# Reading a minibinder interface on a PqqD family protein

A tyrosine on one of the target's strands, with a second tyrosine next in the chain, is the landmark of this binding site. The target is a bacterial PqqD family protein, possibly a single domain of it, and the binder is a 72-residue minibinder.

Target sequence: MSRKSGIKKEDQGMKQITLDTIVRKNDDIFTGAIDNETVAMSIQSGKYYQLNKTGSRILALLDHPRSIRELCEAIQGNYKMDYDVCQNDILEFMQEMANKNLILTV

Starting binder: MSLMEGFILLMILIKLAKESKDEKELEEKARKVFKERGHSEEEFEKFLEKFLEHLEEMAKNSGFTNVPPFEV

The predicted pose of the binder on its target:
């Protein structure tokens, strides 16, 4: 039970993102900058999303496929942050990006 | 309307919304831009309605200051 208890709640359509997961930007999105934020639009769904400063920076780092660990390291290198909190925030963010088809797992 | 033109119009509306003091000013500026780009009044009205709906959804999700909001 203990190793699988979290999986029961989210078996539908969710891709599980971990620190070792490699991600890339979905090529079928439009992006545009407004100040230090980004608007991303899925060509597939026609839905759009606004990424704040941190999300915009992460998306810019995905000009190449990168692991979540690499993204965390790049963000931490520019700021003094609690590394464990930063990792959890980025994992949650990347999971939501994958669920919205803004990124793809490799 | 093509998806590319739709995205261009979306970016224009977001920029105008940041510059405008209220919804009336946004609507006035946006209508002019849509007309200049060759869109009918009906296309403008439908697009603006959808845009304003998404702005309301985005405001409800504003608690994610360090994580981008999802779906407007």
């Amino acid at each position: 039970m203990s190793r699988k208890s979290g999986i029961k709640k989210e078996d539908q359509g969710m891709k599980q993102i971990t620190l070792d997961t490699i991600v890339r930007k979905n090529d079928d999105i439009f992006t545009g900058a407004i100040d230090n934020e980004t608007v991303a639009m899925s060509i597939q769904s026609g839905k759009y999303y606004q990424l704040n400063k941190t999300g915009s920076r992460i998306l810019a780092l995905l000009d190449h496929p990168r692991s979540i660990r690499e993204l965390c390291e790049a963000i931490q290198g520019n700021y003094k942050m609690d590394y464990d909190v930063c990792q959890n925030d980025i994992l949650e963010f990347m999971q939501e990006m994958a669920n919205k088809n803004l990124i793809l797992t490799v | 309307m093509s998806l590319m033109e739709g995205f261009i119009l979306l970016m224009i509306l977001i920029k105008l919304a940041k510059e405008s003091k209220d919804e009336k000013e946004l609507e006035e500026k946006a209508r002019k831009v849509f007309k200049e780009r060759g869109h009918s009044e009906e296309e403008f009205e439908k697009f603006l309605e959808k845009f304003l709906e998404h702005l309301e959804e985005m405001a409800k999700n504003s608690g994610f200051t360090n994580v981008p909001p999802f779906e407007v």

Every structure and outcome here reflects a computer model's view of the interface, and none comes from the lab.

At the start, the landmark, target Tyr48, lies against binder Leu10 and His54. The binder's first helix covers target Phe30, Ile34, Val39 and Met41, and its Lys18 forms a salt bridge with target Asp35. Binder Val67 and Pro68 rest on target Phe93. Each mutant is made from the running best and compared with it.

## 1. Thr65Phe

Thr65Phe leaves predicted binding essentially unchanged. In this binder loop, threonine only grazes target Asn52, whereas phenylalanine reaches Tyr49, Leu51, Phe93, Met97 and Lys100. A ring suits that largely nonpolar surface, yet the added contact brings no clear gain. The starting design remains the running best.

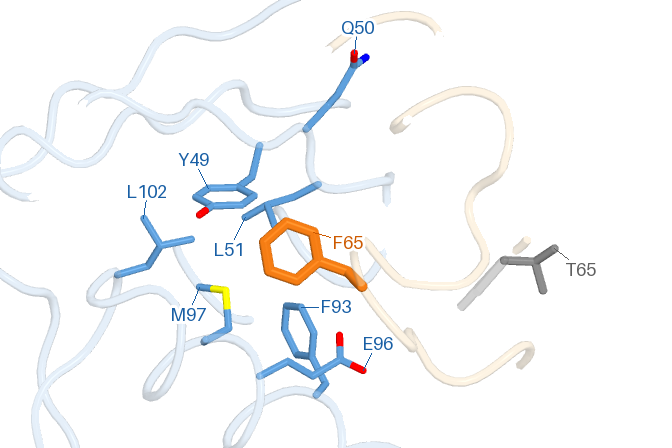
Thr65Phe near target Tyr49, Leu51, Phe93 and Met97, with the old side chain gray, the new one orange and target residues blue. In every panel, a dashed line is a polar contact in that particular model; the text counts only contacts that most of the models share.

## 2. Met11Lys + Thr65Phe + Asn66Gln

Met11Lys + Thr65Phe + Asn66Gln is predicted to improve binding, and becomes the running best. In the first helix, Lys11 keeps methionine's contacts with target Ile34 and Val39 but loses Gly32. Phe65 settles around target Phe93 again, while Gln66 forms a backbone hydrogen bond with target Gln50 and leans on Asn52, which asparagine scarcely reached.

The binder also shifts, bringing its Leu3 against target Met41, Ile43 and Gly46. Phe65 alone made no difference, so the gain presumably needs at least one of the other substitutions, but we cannot say which.

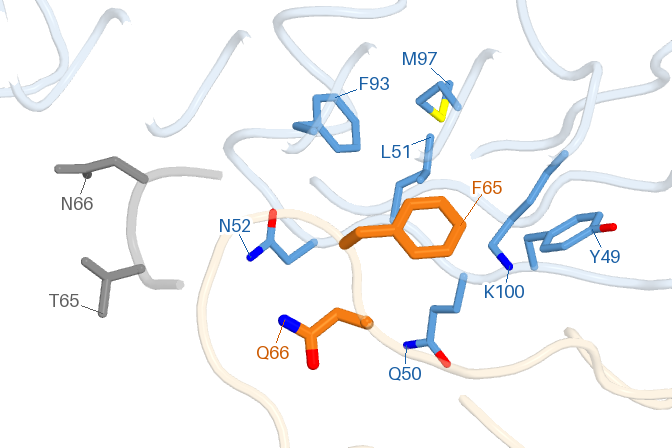
Thr65Phe and Asn66Gln beside target Gln50, Leu51, Asn52 and Phe93.

## 3. Lys18Ala

Lys18Ala is predicted to impair binding severely, and the model can no longer place the binder reliably. Lysine reaches from the first helix to form a salt bridge with target Asp35. Alanine has neither the length nor the charge for this, so the ion pair probably helps anchor the helix. Lys18 stays.

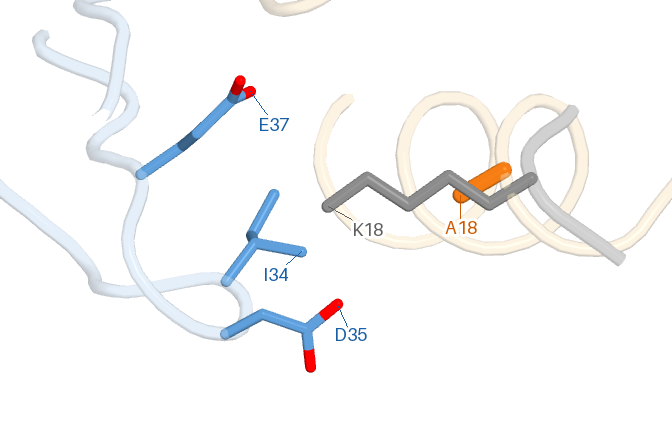
Lys18Ala, overlaid on the earlier pose, near target Ile34, Asp35 and Glu37.

## 4. Leu3Ala

Leu3Ala underperforms in silico and is set aside. Near the start of the first helix, leucine touches target Met41, Ile43, Gly46 and Tyr48, and its backbone hydrogen-bonds to Tyr48. With alanine, the binder's position becomes uncertain. A methyl group may be too small here, though this mutant cannot show whether the side chain must be hydrophobic.

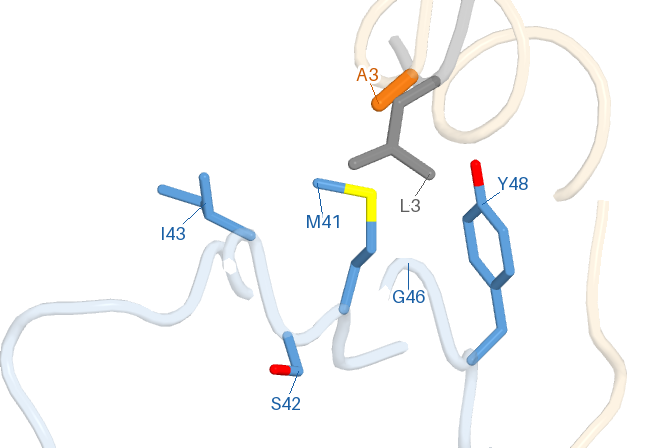
Leu3Ala beside target Met41, Ile43, Gly46 and Tyr48.

## 5. Pro69Ala

With Pro69Ala, predicted binding is greatly improved, giving a new running best. Proline in this binder strand has no stable contact, while alanine touches target Tyr49. The preceding loop rearranges too: binder Phe65 gains target Thr54, Ile58 and Asp89, while binder Gly63 and Phe64 give up hydrogen bonds to target Asn52.

Proline restricts the backbone and lacks an amide hydrogen. Removing it plausibly lets the strand and loop fit better, which may matter more than the small new contact.

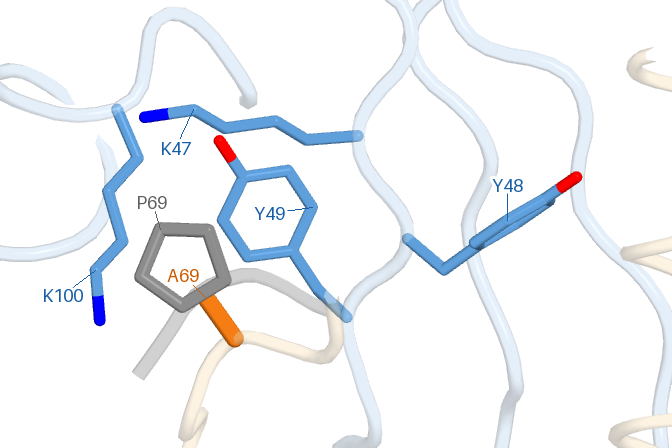
Pro69Ala next to target Lys47, Tyr48 and Tyr49.

## 6. Phe70Gln

Phe70Gln ranks far worse and is dropped. Phenylalanine in the binder strand pairs its backbone with target Tyr48 and also lies against that residue. Glutamine could in principle make the same backbone bond, yet no dependable binding mode emerges. The ring therefore seems to help hold the strand in place.

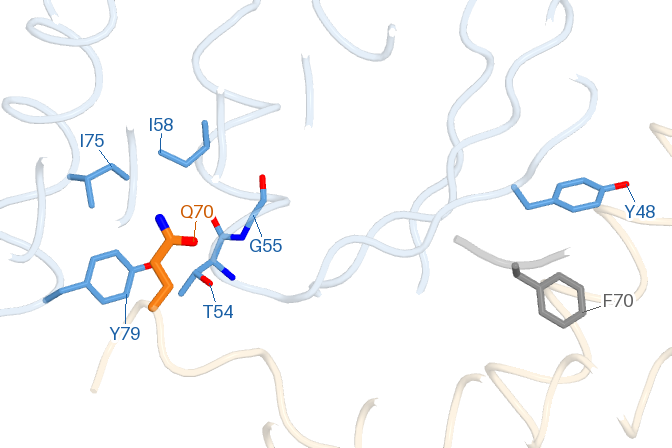
Phe70Gln, overlaid on the earlier pose, with target Tyr48, Thr54, Ile58 and Tyr79.

## 7. Lys11His

Lys11His is computed to be strongly unfavorable, so lysine is retained. Lys11 rests on target Val39, presumably through the hydrocarbon part of its side chain, whereas the histidine mutant has no trustworthy placement. Methionine also sat here earlier, suggesting that a slender, flexible chain fits better than a rigid, polar ring.

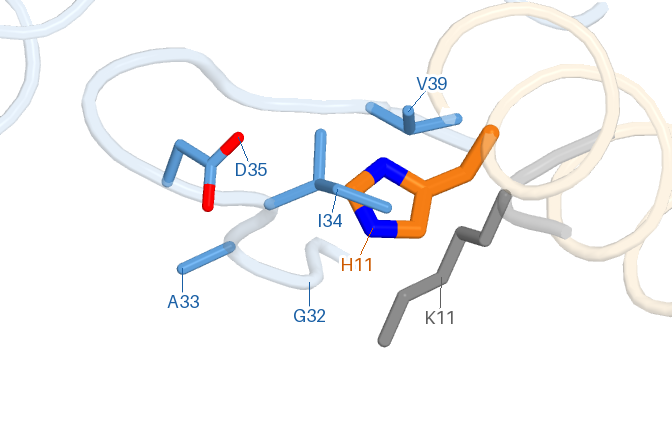
Lys11His, overlaid on the earlier pose, near target Gly32, Ile34 and Val39.

## 8. Phe64Gln

Predicted binding is sharply reduced by Phe64Gln, which is not kept. From the binder loop, phenylalanine lies against target Thr54, Tyr79 and Met81, while its backbone hydrogen-bonds to Asn52 and Thr54. Glutamine leaves the docking unresolved. A polar amide is probably a poor replacement for a ring beside tyrosine and methionine.

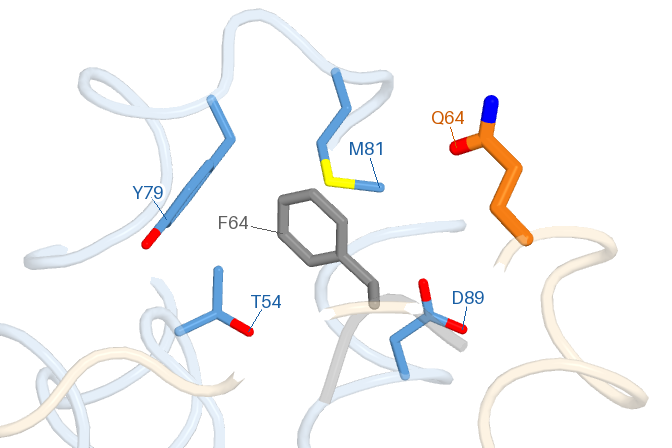
Phe64Gln, overlaid on the earlier pose, beside target Thr54, Tyr79 and Met81.

## 9. Phe7Pro + Lys11Ile + Phe70Met

Phe7Pro + Lys11Ile + Phe70Met underperforms badly in silico, and the running best stands. Before the change, binder Phe7 spans target Phe30, Thr31, Val39, Ala40, Met41 and Tyr48, Lys11 touches Val39, and Phe70 pairs with Tyr48. Afterward, the model finds no convincing arrangement. Proline may distort the first helix, and both rings are gone, but the blame cannot be divided.

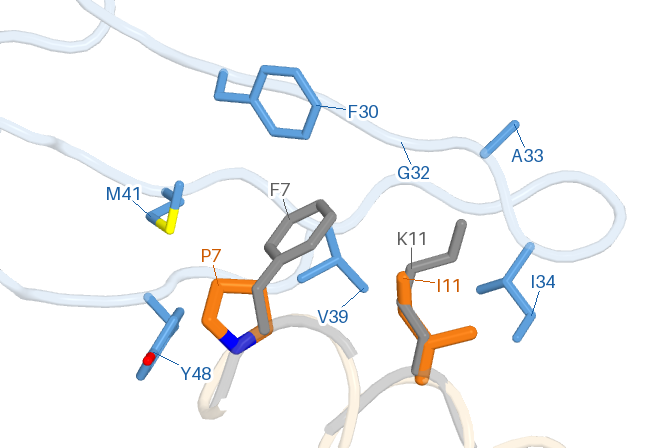
Phe7Pro and Lys11Ile, overlaid on the earlier pose, near target Phe30, Val39, Met41 and Tyr48.

## 10. Phe65Leu

Phe65Leu is predicted to impair binding greatly and is discarded. Phenylalanine now sits among target Thr54, Ile58, Asp89, Ile90 and Phe93. Leucine is also hydrophobic but yields no reliable complex, perhaps because it is smaller and lacks a flat face. The ring that made no difference in the starting design appears important now that the loop has rearranged.

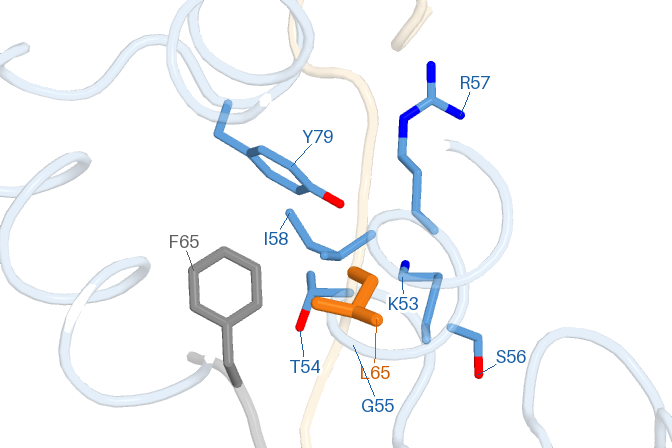
Phe65Leu, overlaid on the earlier pose, with target Thr54, Gly55, Ile58 and Tyr79.

## 11. Pro68Leu

Pro68Leu outperforms the running best in silico by a wide margin and replaces it. Both residues make a backbone hydrogen bond from the binder strand to target Gln50, and neighboring binder Val67 actually loses contact with target Glu96 and a hydrogen bond to Lys100. The contacts do not explain the gain. One possibility is that the strand pairs more comfortably without proline's constraint.

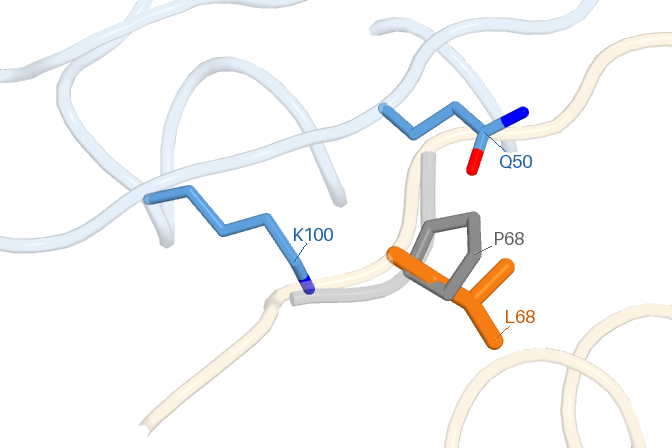
Pro68Leu near target Gln50 and Lys100.

## 12. Leu68Phe

Leu68Phe ranks about the same, so leucine stays. The backbone bond to target Gln50 persists, and the ring finds no further contact. Elsewhere, binder Gln66 gains a hydrogen bond to target Asn52, while binder Phe7 loses one to Tyr48. This fits the idea that position 68 works mainly through its backbone.

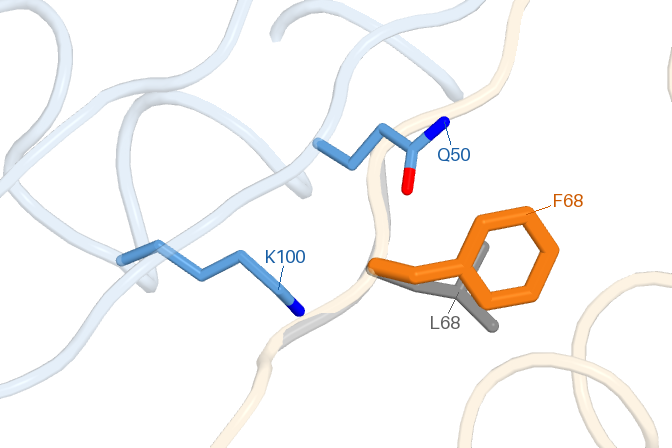
Leu68Phe near target Gln50 and Lys100.

## 13. Leu3Thr + Phe7Ser + Lys11Ile

Leu3Thr + Phe7Ser + Lys11Ile is computed to be unfavorable and is not adopted. Thr3 keeps most of leucine's contacts but loses target Ile43. Ser7 still touches target Met41 and Tyr48, but gives up Phe30, Val39 and Ala40. Ile11 adds target Ile34, while binder Lys15 loses its salt bridge with Asp35. Thinner coverage at position 7 is a plausible cause, although no mutant tests it alone.

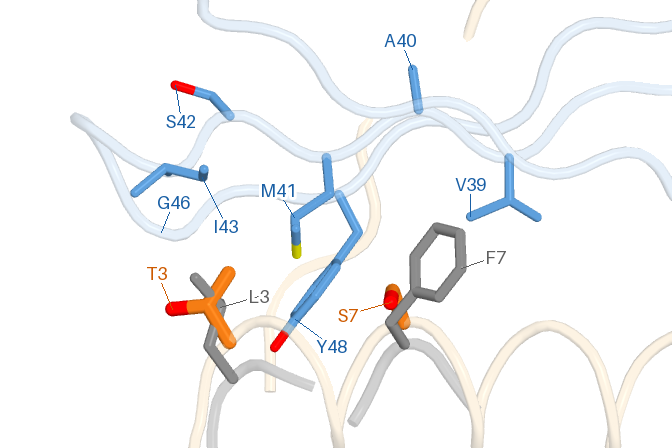
Phe7Ser and Leu3Thr beside target Val39, Met41, Ile43 and Tyr48.

## 14. Phe65Tyr + Gln66Glu + Val67Ile

Phe65Tyr + Gln66Glu + Val67Ile reduces predicted binding, leaving the running best in place. Tyr65 retains only target Phe93, losing Thr54, Gly55, Ile58, Asp89 and Ile90. Glu66 preserves the backbone bonds to target Asn52, and Ile67 trades target Met97 for Glu96 and Leu102. Tyrosine's hydroxyl may not fit where phenylalanine sat, but the new charge or the larger residue at 67 could also contribute.

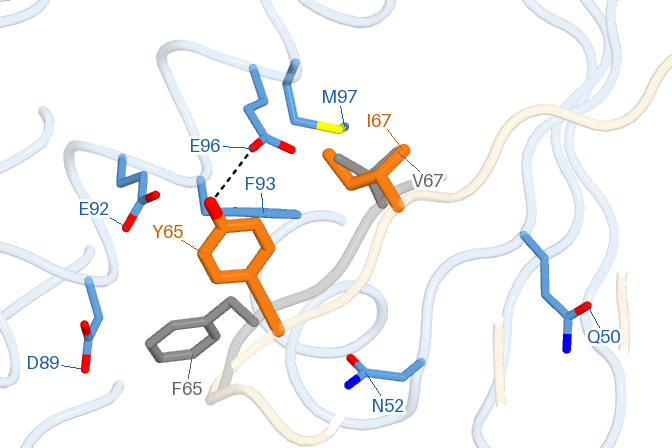
Phe65Tyr and Val67Ile near target Asp89, Phe93, Glu96 and Met97.

## 15. Met4Gln

Predicted binding holds steady with Met4Gln, and the substitution is not carried forward. Methionine in the first helix touches target Phe30, whereas glutamine merely brushes Met41. The Phe30 contact from this position seems dispensable, perhaps because binder Phe7 also covers that ring.

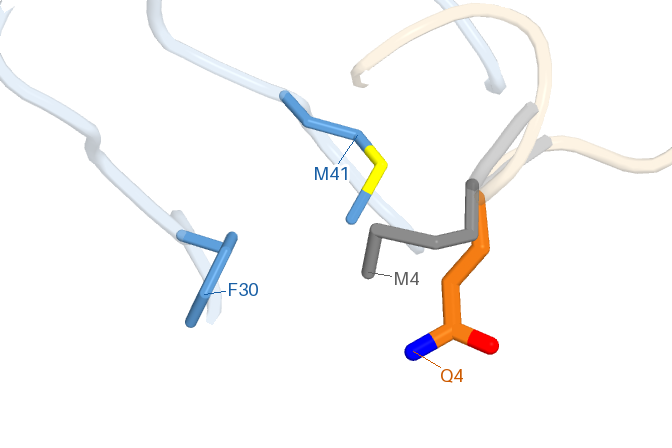
Met4Gln beside target Phe30 and Met41.

## 16. Gly6His

Gly6His ranks worse, so glycine remains. Glycine in the first helix hardly reaches target Tyr48, while histidine presses against it. However, binder Leu3 loses target Met41 and binder Phe7 loses its hydrogen bond to Tyr48. The added bulk may nudge the helix out of position, a cost that a new salt bridge between binder Lys18 and target Glu37 does not offset.

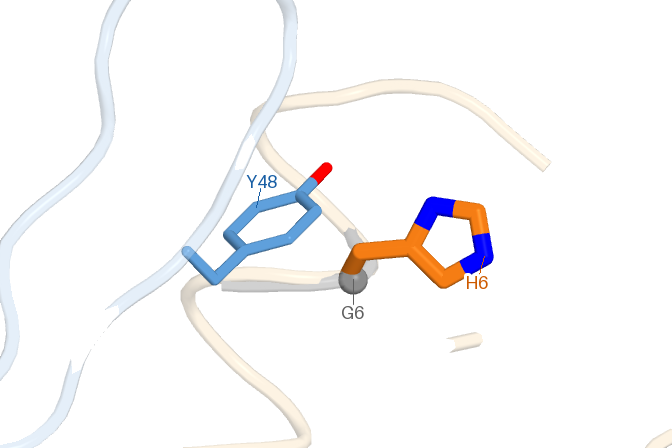
Gly6His against target Tyr48.

## 17. Ala69Gln

Ala69Gln is computed to be roughly neutral, and alanine is kept. Glutamine maintains the contact with target Tyr49 and adds Lys47, while binder Glu71 loses its salt bridge to that lysine. Since such different side chains perform alike, the earlier gain at position 69 most likely came from removing proline.

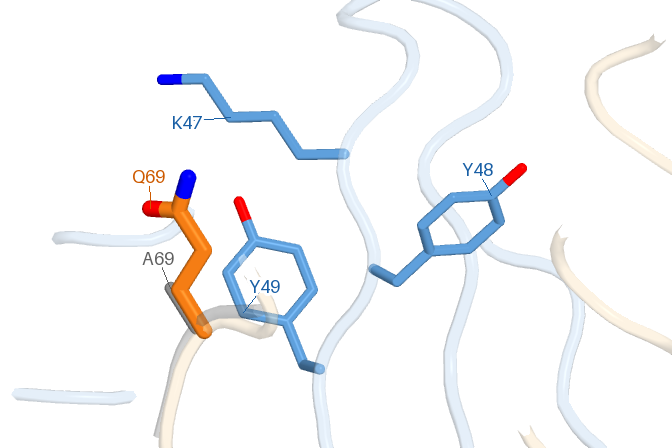
Ala69Gln next to target Lys47, Tyr48 and Tyr49.

## 18. Lys15Arg

Lys15Arg performs on a par with the running best in silico and does not displace it. Arginine preserves the salt bridge from the first helix to target Asp35, though it loses lysine's contact with Ile34. Either long, positive side chain appears to serve.

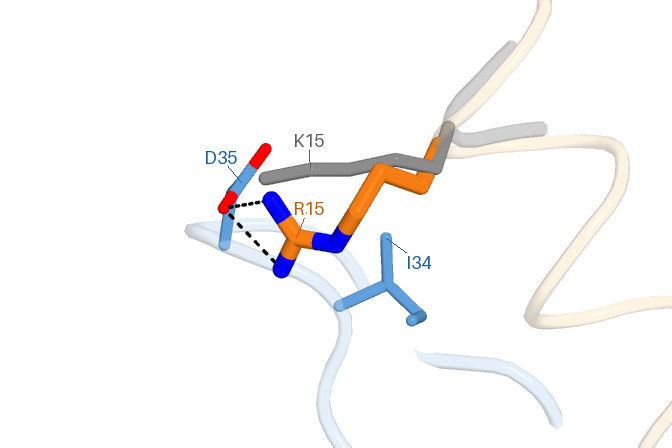
Lys15Arg beside target Ile34 and Asp35.

## 19. Leu3Asn

With Leu3Asn, predicted binding is about the same, and leucine stays. Asparagine keeps the contact with target Gly46 and the backbone hydrogen bond to Tyr48, but loses the nonpolar contacts with Met41, Ile43 and Tyr48. Those evidently are not essential in this design. Given the earlier alanine result, size may matter more here than hydrophobicity.

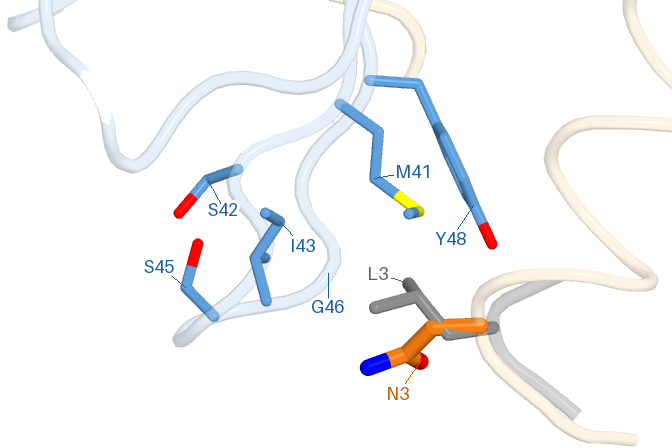
Leu3Asn near target Met41, Ile43, Gly46 and Tyr48.

## What the predictions favor on this target

The overall best is mutant 11, which carries Met11Lys + Thr65Phe + Asn66Gln + Pro68Leu + Pro69Ala. Its predicted binding is far better than that of the starting design, and its interface is modelled with confidence.

Final binder: MSLMEGFILLKILIKLAKESKDEKELEEKARKVFKERGHSEEEFEKFLEKFLEHLEEMAKNSGFFQVLAFEV

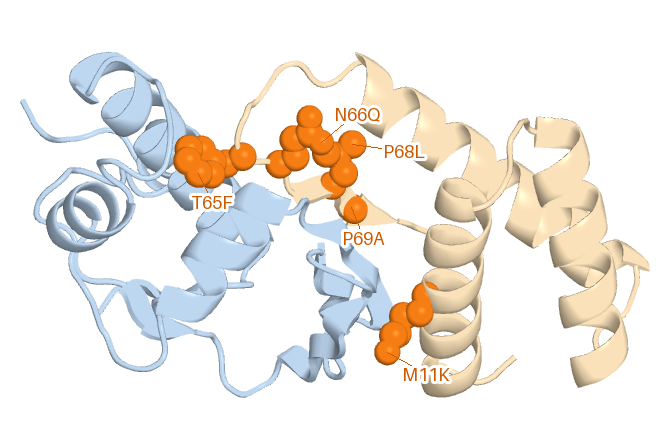
The final complex, with the target pale blue, the binder pale orange and side chains that differ from the start as orange spheres.

The predictions favor a binder whose backbone pairs with target Tyr48, Gln50 and Asn52, here through binder positions 70, 68 and 66. Positions 68 and 69 do best without proline, with leucine or phenylalanine serving at 68 and alanine or glutamine at 69.

Phenylalanines support this pairing: binder Phe64 against target Tyr79 and Met81, Phe65 among Ile58, Ile90 and Phe93, and Phe70 on Tyr48. Binder Val67 covers the neighboring nonpolar patch of target Tyr49, Leu51 and Met97.

Along the first helix, the favored designs keep a ring at position 7 over target Val39 and Met41, a flexible chain at 11, and positive residues at 15 and 18 facing target Asp35. Positions 3 and 4 can accept a polar amide.

The computed results argue against glutamine at 64 or 70, leucine at 65, histidine at 6 or 11, and alanine at 3 or 18. Extra contact alone is a poor guide, since the largest predicted gains come from replacing prolines in the pairing strand.